# Fitting a minibinder to a Laceyella cAMP-binding domain

How does a small protein grip a site that mixes an exposed strand, oily helical patches and polar side chains? It has to satisfy backbone hydrogen bonds and cover nonpolar surface without stranding polar groups away from water. The target here is a Laceyella cAMP-binding domain, of CRP or of a regulatory subunit of cAMP-dependent protein kinases. Every structure and binding effect described is computed, not measured.

Target sequence: MEKAIQTFLSQCPNDQWIEHHPVQMEPEKVYIIQVGYGTLWETKEDGNHVLLDVLQEGSIFEVPFIPDRTCEFHPHSPVQVSICDWREVLHSPIAASVIAELRKYWTRVQTLQMIKHNKFVEDRLIQFLFFLAQPFQSKTNEHQLALPFPITHEELAAAILSTRATITRCLSQLRRECKIDYFQKQGKRYILLTNRFIHSLMSTQPEICLAKLTPSTNISKAKRIS

Starting binder: SRPEAEAEIVGENKIRVRIRKGKYSKTLTIEFDVKDDPEDYELVIFVFRNFDGKLYAIIYARKKGSKELIYLELTELVES

A model of the two together, with the target as the first chain:
Amino acid sequence: MEKAIQTFLSQCPNDQWIEHHPVQMEPEKVYIIQVGYGTLWETKEDGNHVLLDVLQEGSIFEVPFIPDRTCEFHPHSPVQVSICDWREVLHSPIAASVIAELRKYWTRVQTLQMIKHNKFVEDRLIQFLFFLAQPFQSKTNEHQLALPFPITHEELAAAILSTRATITRCLSQLRRECKIDYFQKQGKRYILLTNRFIHSLMSTQPEICLAKLTPSTNISKAKRIS
Amino acid sequence: SRPEAEAEIVGENKIRVRIRKGKYSKTLTIEFDVKDDPEDYELVIFVFRNFDGKLYAIIYARKKGSKELIYLELTELVES
């Protein structure tokens, strides 16, 4: 998230949302997660809930104004959020930057819908795990690709229209195939996506390029003096 | 067009990587925290198209003479 956006957001109203207490979203607002994570849901006319996205620290999102549809955010941790009025954003110097970030968000919403239309649960799970690992990486410095937050089997099942029992079986199979693993950090359990997982995503032969690591003349010659 | 990449050591534990495939590209700075001499490594970069239509690059390091790939980064390539 750009520093200019973050500076503008420091001037917007803030709120704190309690874990597991759903919050109704307003169409006239732009929301920015400062701390925590959760899920965003749309309630359809028939009362069924549809996952729109999984949102974490740094996420910028909004909900559409559509009559007879509501959207709720479900915190899965304590959440701190900035809430900006769209009118104020539109008349601000950061309007274009916020619109660019919201286009990324809406692309994620559409991608999740594409995942849910796959008829095979294992394929939905693989695609969803990769979806979660994208643009919010940089969560570990152990040279491992991991999901950026802990997620339960129940949460996974709800997200991709399956059951907890089916997800548990699929995850167990993926682990037996060495495509996923687990690690603990600060008492929480995270899913790792292994090299075998990534190679399974490549439906065609990937294009490969190599790069030599060339020393920077300034740094190599200085020998880390400071 | 074939993908191309360049990498340079820009700090004690940092490298800068530039990746290009046609009109798509990405430049990023990555933590490169390995215990051996960085000059003993090369980058192996896989470029692929995901089902979402986007072009991605996954960046590995490999010590010369080894087949083991060490994950460094996953990024999207974008039109410039």
């Amino acid at each position: 998230m750009e520093k200019a956006i973050q500076t503008f957001l420091s001037q917007c109203p803030n709120d704190q949302w309690i874990e597991h207490h759903p919050v109704q979203m307003e169409p006239e607002k732009v929301y920015i997660i400062q701390v925590g994570y959760g899920t965003l849901w749309e309630t359809k006319e028939d009362g069924n809930h549809v996952l729109l996205d999984v949102l974490q620290e740094g996420s910028i999102f909004e909900v559409p104004f559509i009559p007879d549809r509501t959207c709720e955010f479900h915190p899965h941790s304590p959440v701190q959020v900035s809430i900006c009025d769209w009118r104020e954003v539109l008349h601000s110097p950061i309007a274009a930057s916020v619109i660019a970030e919201l286009r990324k968000y809406w692309t994620r919403v559409q991608t999740l819908q594409m995942i849910k239309h796959n008829k095979f649960v294992e394929d939905r799970l693989i695609q969803f795990l990769f979806f979660l690992a994208q643009p919010f990486q940089s969560k570990t410095n152990e040279h491992q690709l991991a999901l950026p937050f802990p997620i339960t089997h129940e949460e996974l099942a709800a997200a991709i229209l399956s059951t907890r029992a089916t997800i548990t079986r699929c995850l167990s199979q993926l682990r037996r195939e060495c495509k996923i693993d687990y690690f603990q950090k600060q008492g929480k359990r995270y899913i790792l996506l292994t090299n075998r997982f990534i190679h399974s995503l490549m439906s065609t032969q990937p294009e490969i390029c190599l790069a030599k690591l060339t020393p920077s003349t300034n740094i190599s010659k200085a020998k880390r003096i400071s | 067009s074939r993908p191309e990449a360049e990498a340079e050591i820009v700090g004690e534990n940092k490298i800068r990587v530039r990746i290009r495939k046609g009109k798509y590209s990405k430049t990023l700075t990555i933590e490169f925290d390995v215990k051996d001499d960085p000059e003993d490594y090369e980058l192996v970069i896989f470029v692929f198209r995901n089902f979402d239509g986007k072009l991605y690059a996954i960046i590995y390091a490999r010590k010369k003479g080894s087949k083991e790939l060490i994950y460094l980064e996953l990024t999207e390539l974008v039109e410039s």

The 80-residue binder pairs its fourth strand with target E207 to A211 and its first with T214 and S216, while its later strands face the target's helices. Below, residues numbered above 100 are the target's, and all others are the binder's. Each round mutates the best design so far, the incumbent, and is compared with it.

## Round 1

What does S1->G + I70->M + Y71->F do at the N-terminus and in strand 6? Predicted binding is about the same, so the starting design stays. M70 rests on target H143 as isoleucine did. F71 keeps a backbone hydrogen bond to H143 and still lies against Q144 and L145, suggesting that the tyrosine hydroxyl is dispensable. Position 1 only grazes E207 either way.

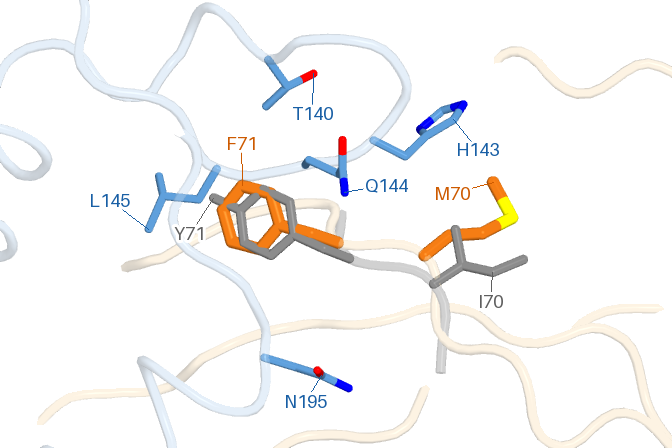
Y71->F and I70->M near target H143, Q144 and L145, with old side chains gray, new ones orange and target residues blue. Dashes in these pictures mark polar contacts in a single prediction; the text counts only contacts that most of the models share.

## Round 2

How does R62->W in strand 5 fare? By the model, it is about as likely to bind, and it is dropped. Arginine only brushes target L210, and tryptophan finds no steady partner. A large hydrophobic ring presumably offers little unless it reaches a surface to cover.

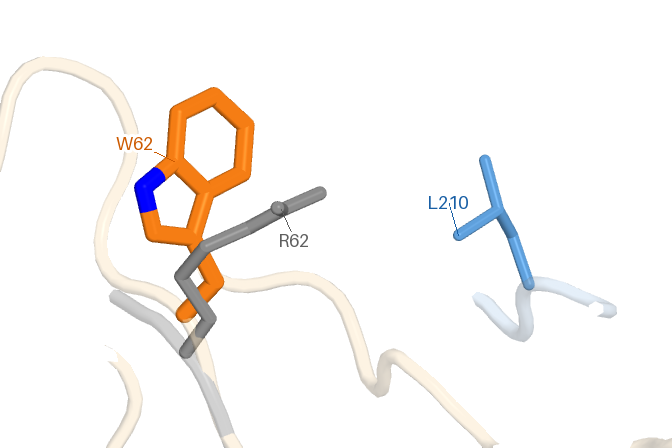
R62->W with target L210.

## Round 3

What follows from K21->F + I45->V, in strands 2 and 4? The pair is predicted to impair binding and is discarded. F21 lies against target E207 but cannot form lysine's salt bridge. V45 keeps the backbone pairing and side-chain contact with C209, with one carbon fewer. A ring beside a carboxylate or a looser fit at C209 could each be responsible.

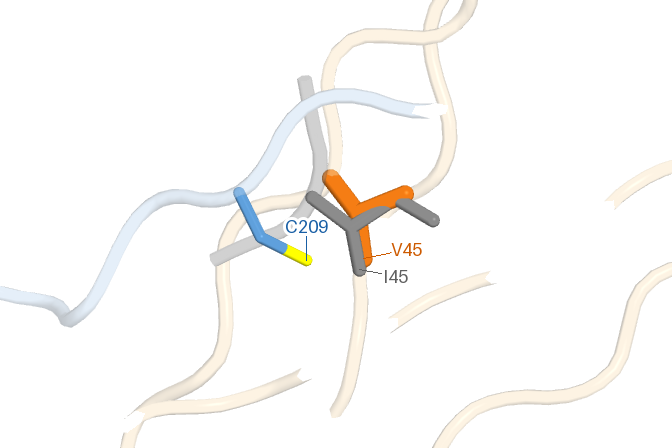
I45->V with target C209.

## Round 4

What is the effect of N50->M in strand 4? Predicted binding hardly moves, and the incumbent stands. Methionine retains the contact with target F130 and reaches L201, a sensible match for a nonpolar chain. Binder F51 also reaches F130, but F48 leaves it, so the patch may simply be shared out differently.

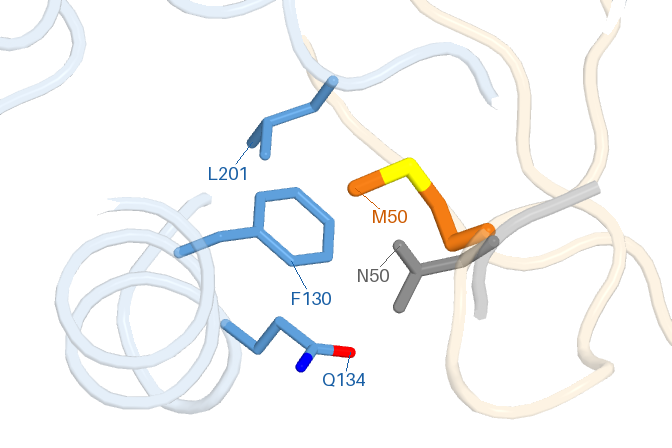
N50->M with target F130, Q134 and L201.

## Round 5

How does F51->I + I70->D, in a loop and strand 6, compare? It is a similar predicted binder and is not kept. The phenylalanine spans target T111, M114, I115 and Q127, whereas isoleucine reaches only Q127. D70 loses its hold on H143. Binder N50 gains a hydrogen bond to Q127, but the contacts do not really explain why these losses cost so little.

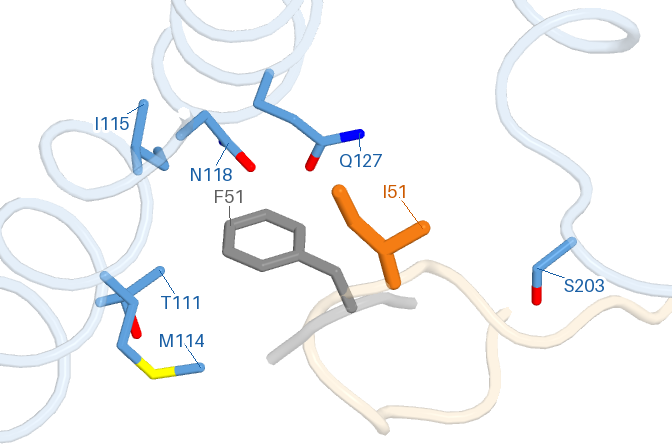
F51->I with target T111, M114, I115 and Q127.

## Round 6

What comes of E12->D + K21->E, in a loop and strand 2? The model leaves the likelihood of binding about level, so neither is adopted. Position 12 has no steady contact before or after. E21 gives up the salt bridge and hardly meets target E207. That bridge therefore looks optional, and its loss alone probably does not explain round 3.

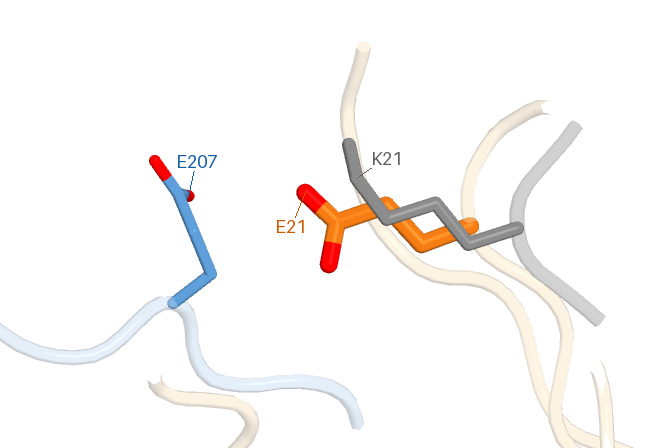
K21->E with target E207.

## Round 7

What does V10->L do in strand 1? It leaves predicted binding essentially unchanged and is set aside. Neither side chain contacts the target steadily, so the extra carbon seems to have nothing to cover. Elsewhere, binder E8 meets target S216, while Y71 loses its backbone hydrogen bond to H143.

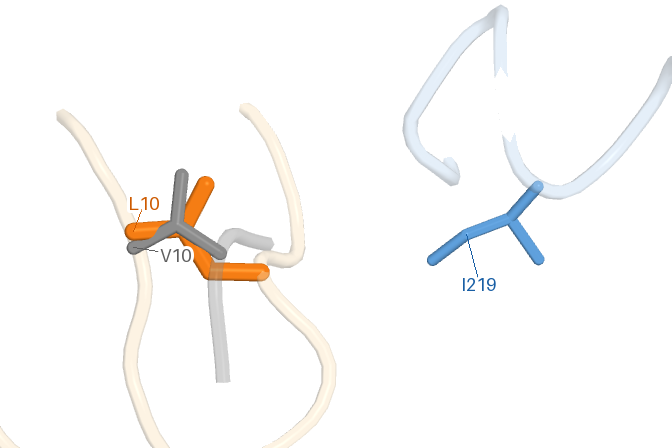
V10->L with target I219.

## Round 8

How does E73->R in strand 6 perform? It is predicted to improve binding and becomes the incumbent. Glutamate only skims target Q137 and S138, while arginine settles against Q137. Its long, flexible chain plausibly suits this polar edge, covering surface while its charged tip stays hydrated. Other contacts shift too, with binder F46 reaching H199 and N50 hydrogen-bonding to Q127, so the benefit may not be entirely local.

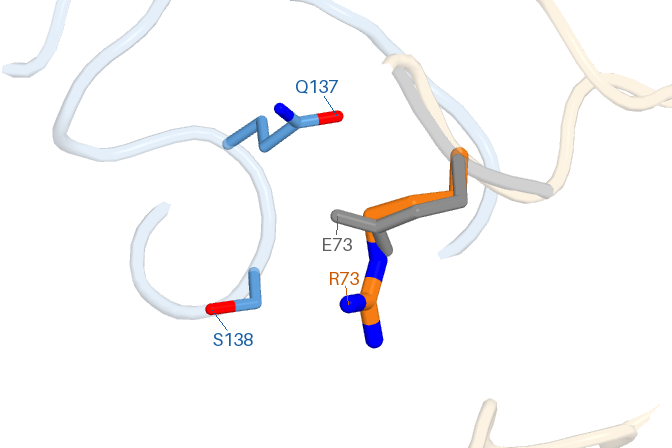
E73->R with target Q137 and S138.

## Round 9

What happens with R2->N + I45->N + F46->E, near the N-terminus and in strand 4? This is a far poorer predicted binder, and it is rejected. No reliable bound arrangement emerges, so the new contacts are unknown. In the incumbent, R2 only grazes target E207, but I45 lies on C209 and F46 sits among H199, M202, P206 and I208. Putting an amide and a charge into that largely nonpolar center is the likely cause, although no mutation is isolated.

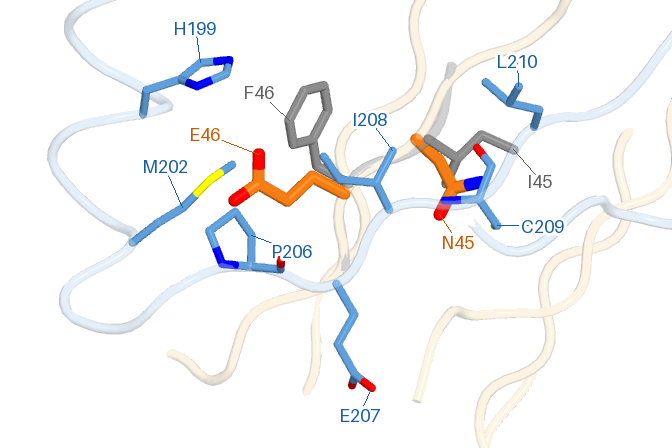
F46->E and I45->N, laid onto the earlier design's pose, with target M202, P206, I208 and C209.

## Round 10

What does Y71->F + L74->I do in strand 6? By the model, the design is more likely to bind, and both mutations carry forward. F71 gives up tyrosine's hydrogen bonds to target Q137 and H143 and its contact with L145, but stays against H143 and Q144 and reaches the nonpolar I198. I74 keeps leucine's contact with F130 and backbone hydrogen bond to Q137, and its branched shape generally favors strands. Y71->F also appears in the neutral round 1, but with different companions, so the credit cannot be assigned.

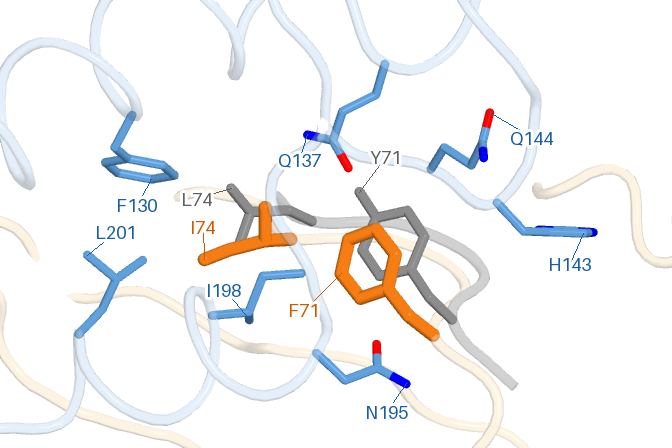
Y71->F and L74->I with target F130, Q137, H143, Q144 and I198.

## Round 11

How does D33->K + F48->W + I58->V, in a loop and strands 4 and 5, turn out? It is a better predicted binder and takes over as incumbent. W48 lays a broader ring on the same target residues, L201, M202 and P206. The smaller V58 keeps I198 but releases M202, perhaps making room for that ring. Binder I74 now reaches I198 as well. Position 33 stays at the fringe of H143, so repacking seems the likelier explanation, though the mutations are not tested apart.

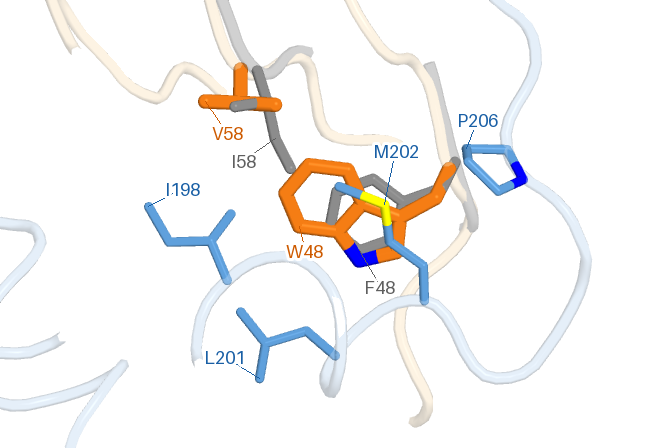
F48->W and I58->V with target I198, L201, M202 and P206.

## Round 12

What does K21->R do in strand 2? The predicted effect on binding is negligible, so lysine stays. Arginine forms the same salt bridge with target E207, one positive group standing in for another.

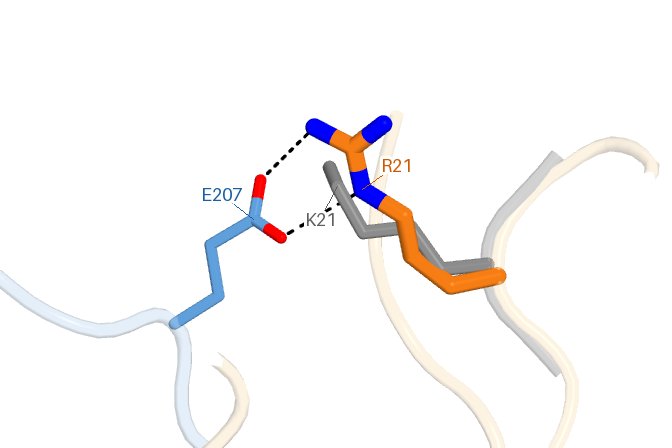
K21->R with target E207.

## Round 13

What results from W48->F + F51->I + R73->E, in strand 4, the following loop and strand 6? Together they are predicted to impair binding, and the incumbent remains. F48 meets target L201, M202 and P206 with a smaller ring, I51 lets go of M114 and I115, and E73 retreats to the margin of Q137. Binder F46 and Y60 also lose H199. Since F51->I is tolerated in round 5, suspicion falls on the two reversals, and round 8 independently supports arginine at 73.

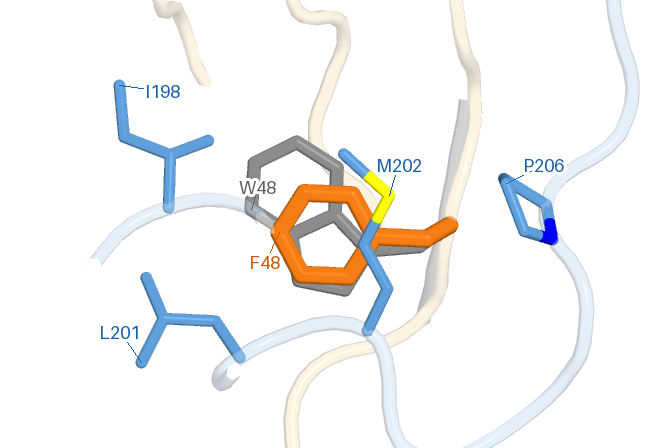
W48->F with target I198, L201, M202 and P206.

## Round 14

How does I74->N in strand 6 compare? The model makes it far less likely to bind, and isoleucine stays. Asparagine still touches target F130 but loses I198 and the backbone hydrogen bond to Q137. Binder F71 also loses I198, along with its backbone bond to H143. Leucine and isoleucine both serve at 74, so a polar amide probably unsettles a hydrophobic cluster that holds this strand in place.

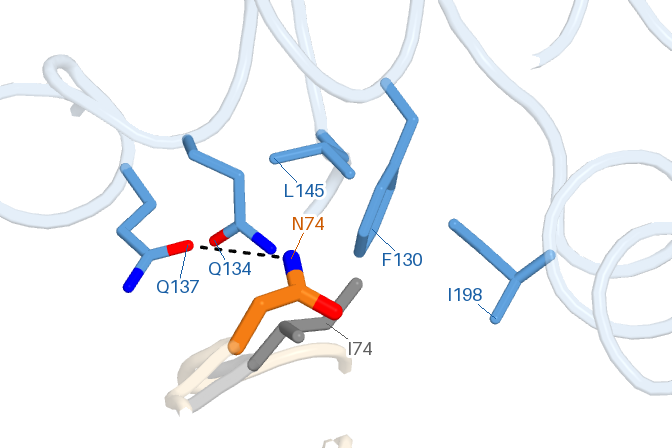
I74->N with target F130, Q137, L145 and I198.

## Round 15

What do the loop mutations P3->R + E39->Q + F51->L do? The result is a comparable predicted binder and is not retained. R3 loses proline's contacts with target E207 and C209, while Q39 rests on P215 as glutamate did. L51, like isoleucine earlier, keeps only Q127. These loop contacts appear to contribute little.

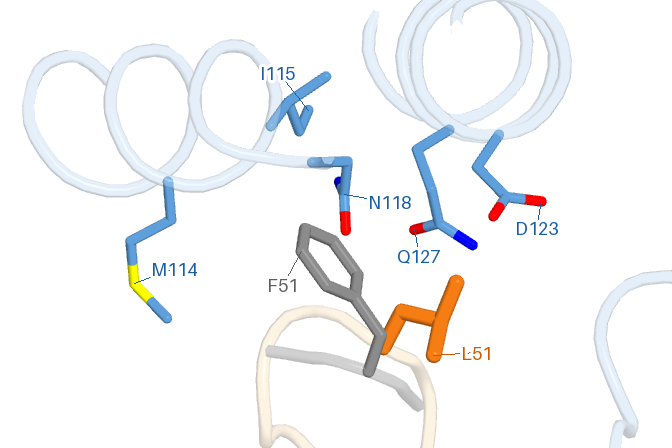
F51->L with target M114, I115 and Q127.

## What the target wants

The best design overall comes from round 11 and carries D33->K + F48->W + I58->V + Y71->F + E73->R + L74->I. It is a far better predicted binder than the start, with a confidently modelled interface.

Final binder: SRPEAEAEIVGENKIRVRIRKGKYSKTLTIEFKVKDDPEDYELVIFVWRNFDGKLYAVIYARKKGSKELIFLRITELVES

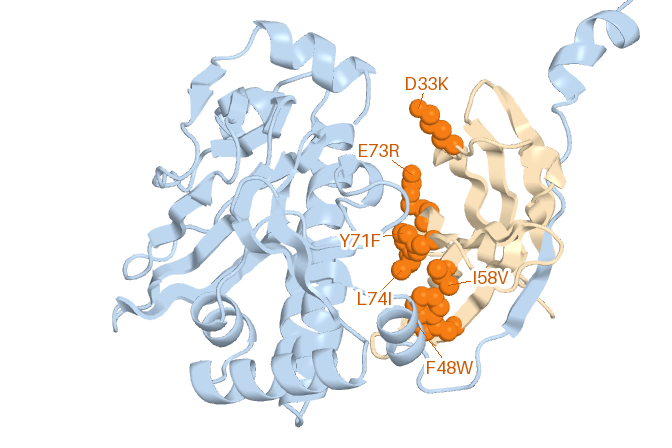
The final complex, with the target pale blue, the binder pale orange and side chains that differ from the start as orange spheres.

The predictions favor a paired backbone beside a hydrophobic core. Binder L43, I45 and V47 pair with target A211, C209 and E207, while A7 and I9 pair along T214 and S216. The favored core has aromatic rings at 46 and 48 over M202 and P206, a compact aliphatic residue at 58 and phenylalanine at 71 against I198, and isoleucine at 74 against F130 and I198. Among these, 74 has the clearest evidence, since the others change only in groups. At the polar rim, arginine is preferred to glutamate at 73, beside Q137.

Positions 10, 50, 51, 62 and 70 tolerate the substitutions tried, and 21 accepts either charge. The predictions argue against a polar amide at 74 and, with less certainty about the individual culprit, against pairing F21 with V45 or placing polar and charged side chains at 45 and 46.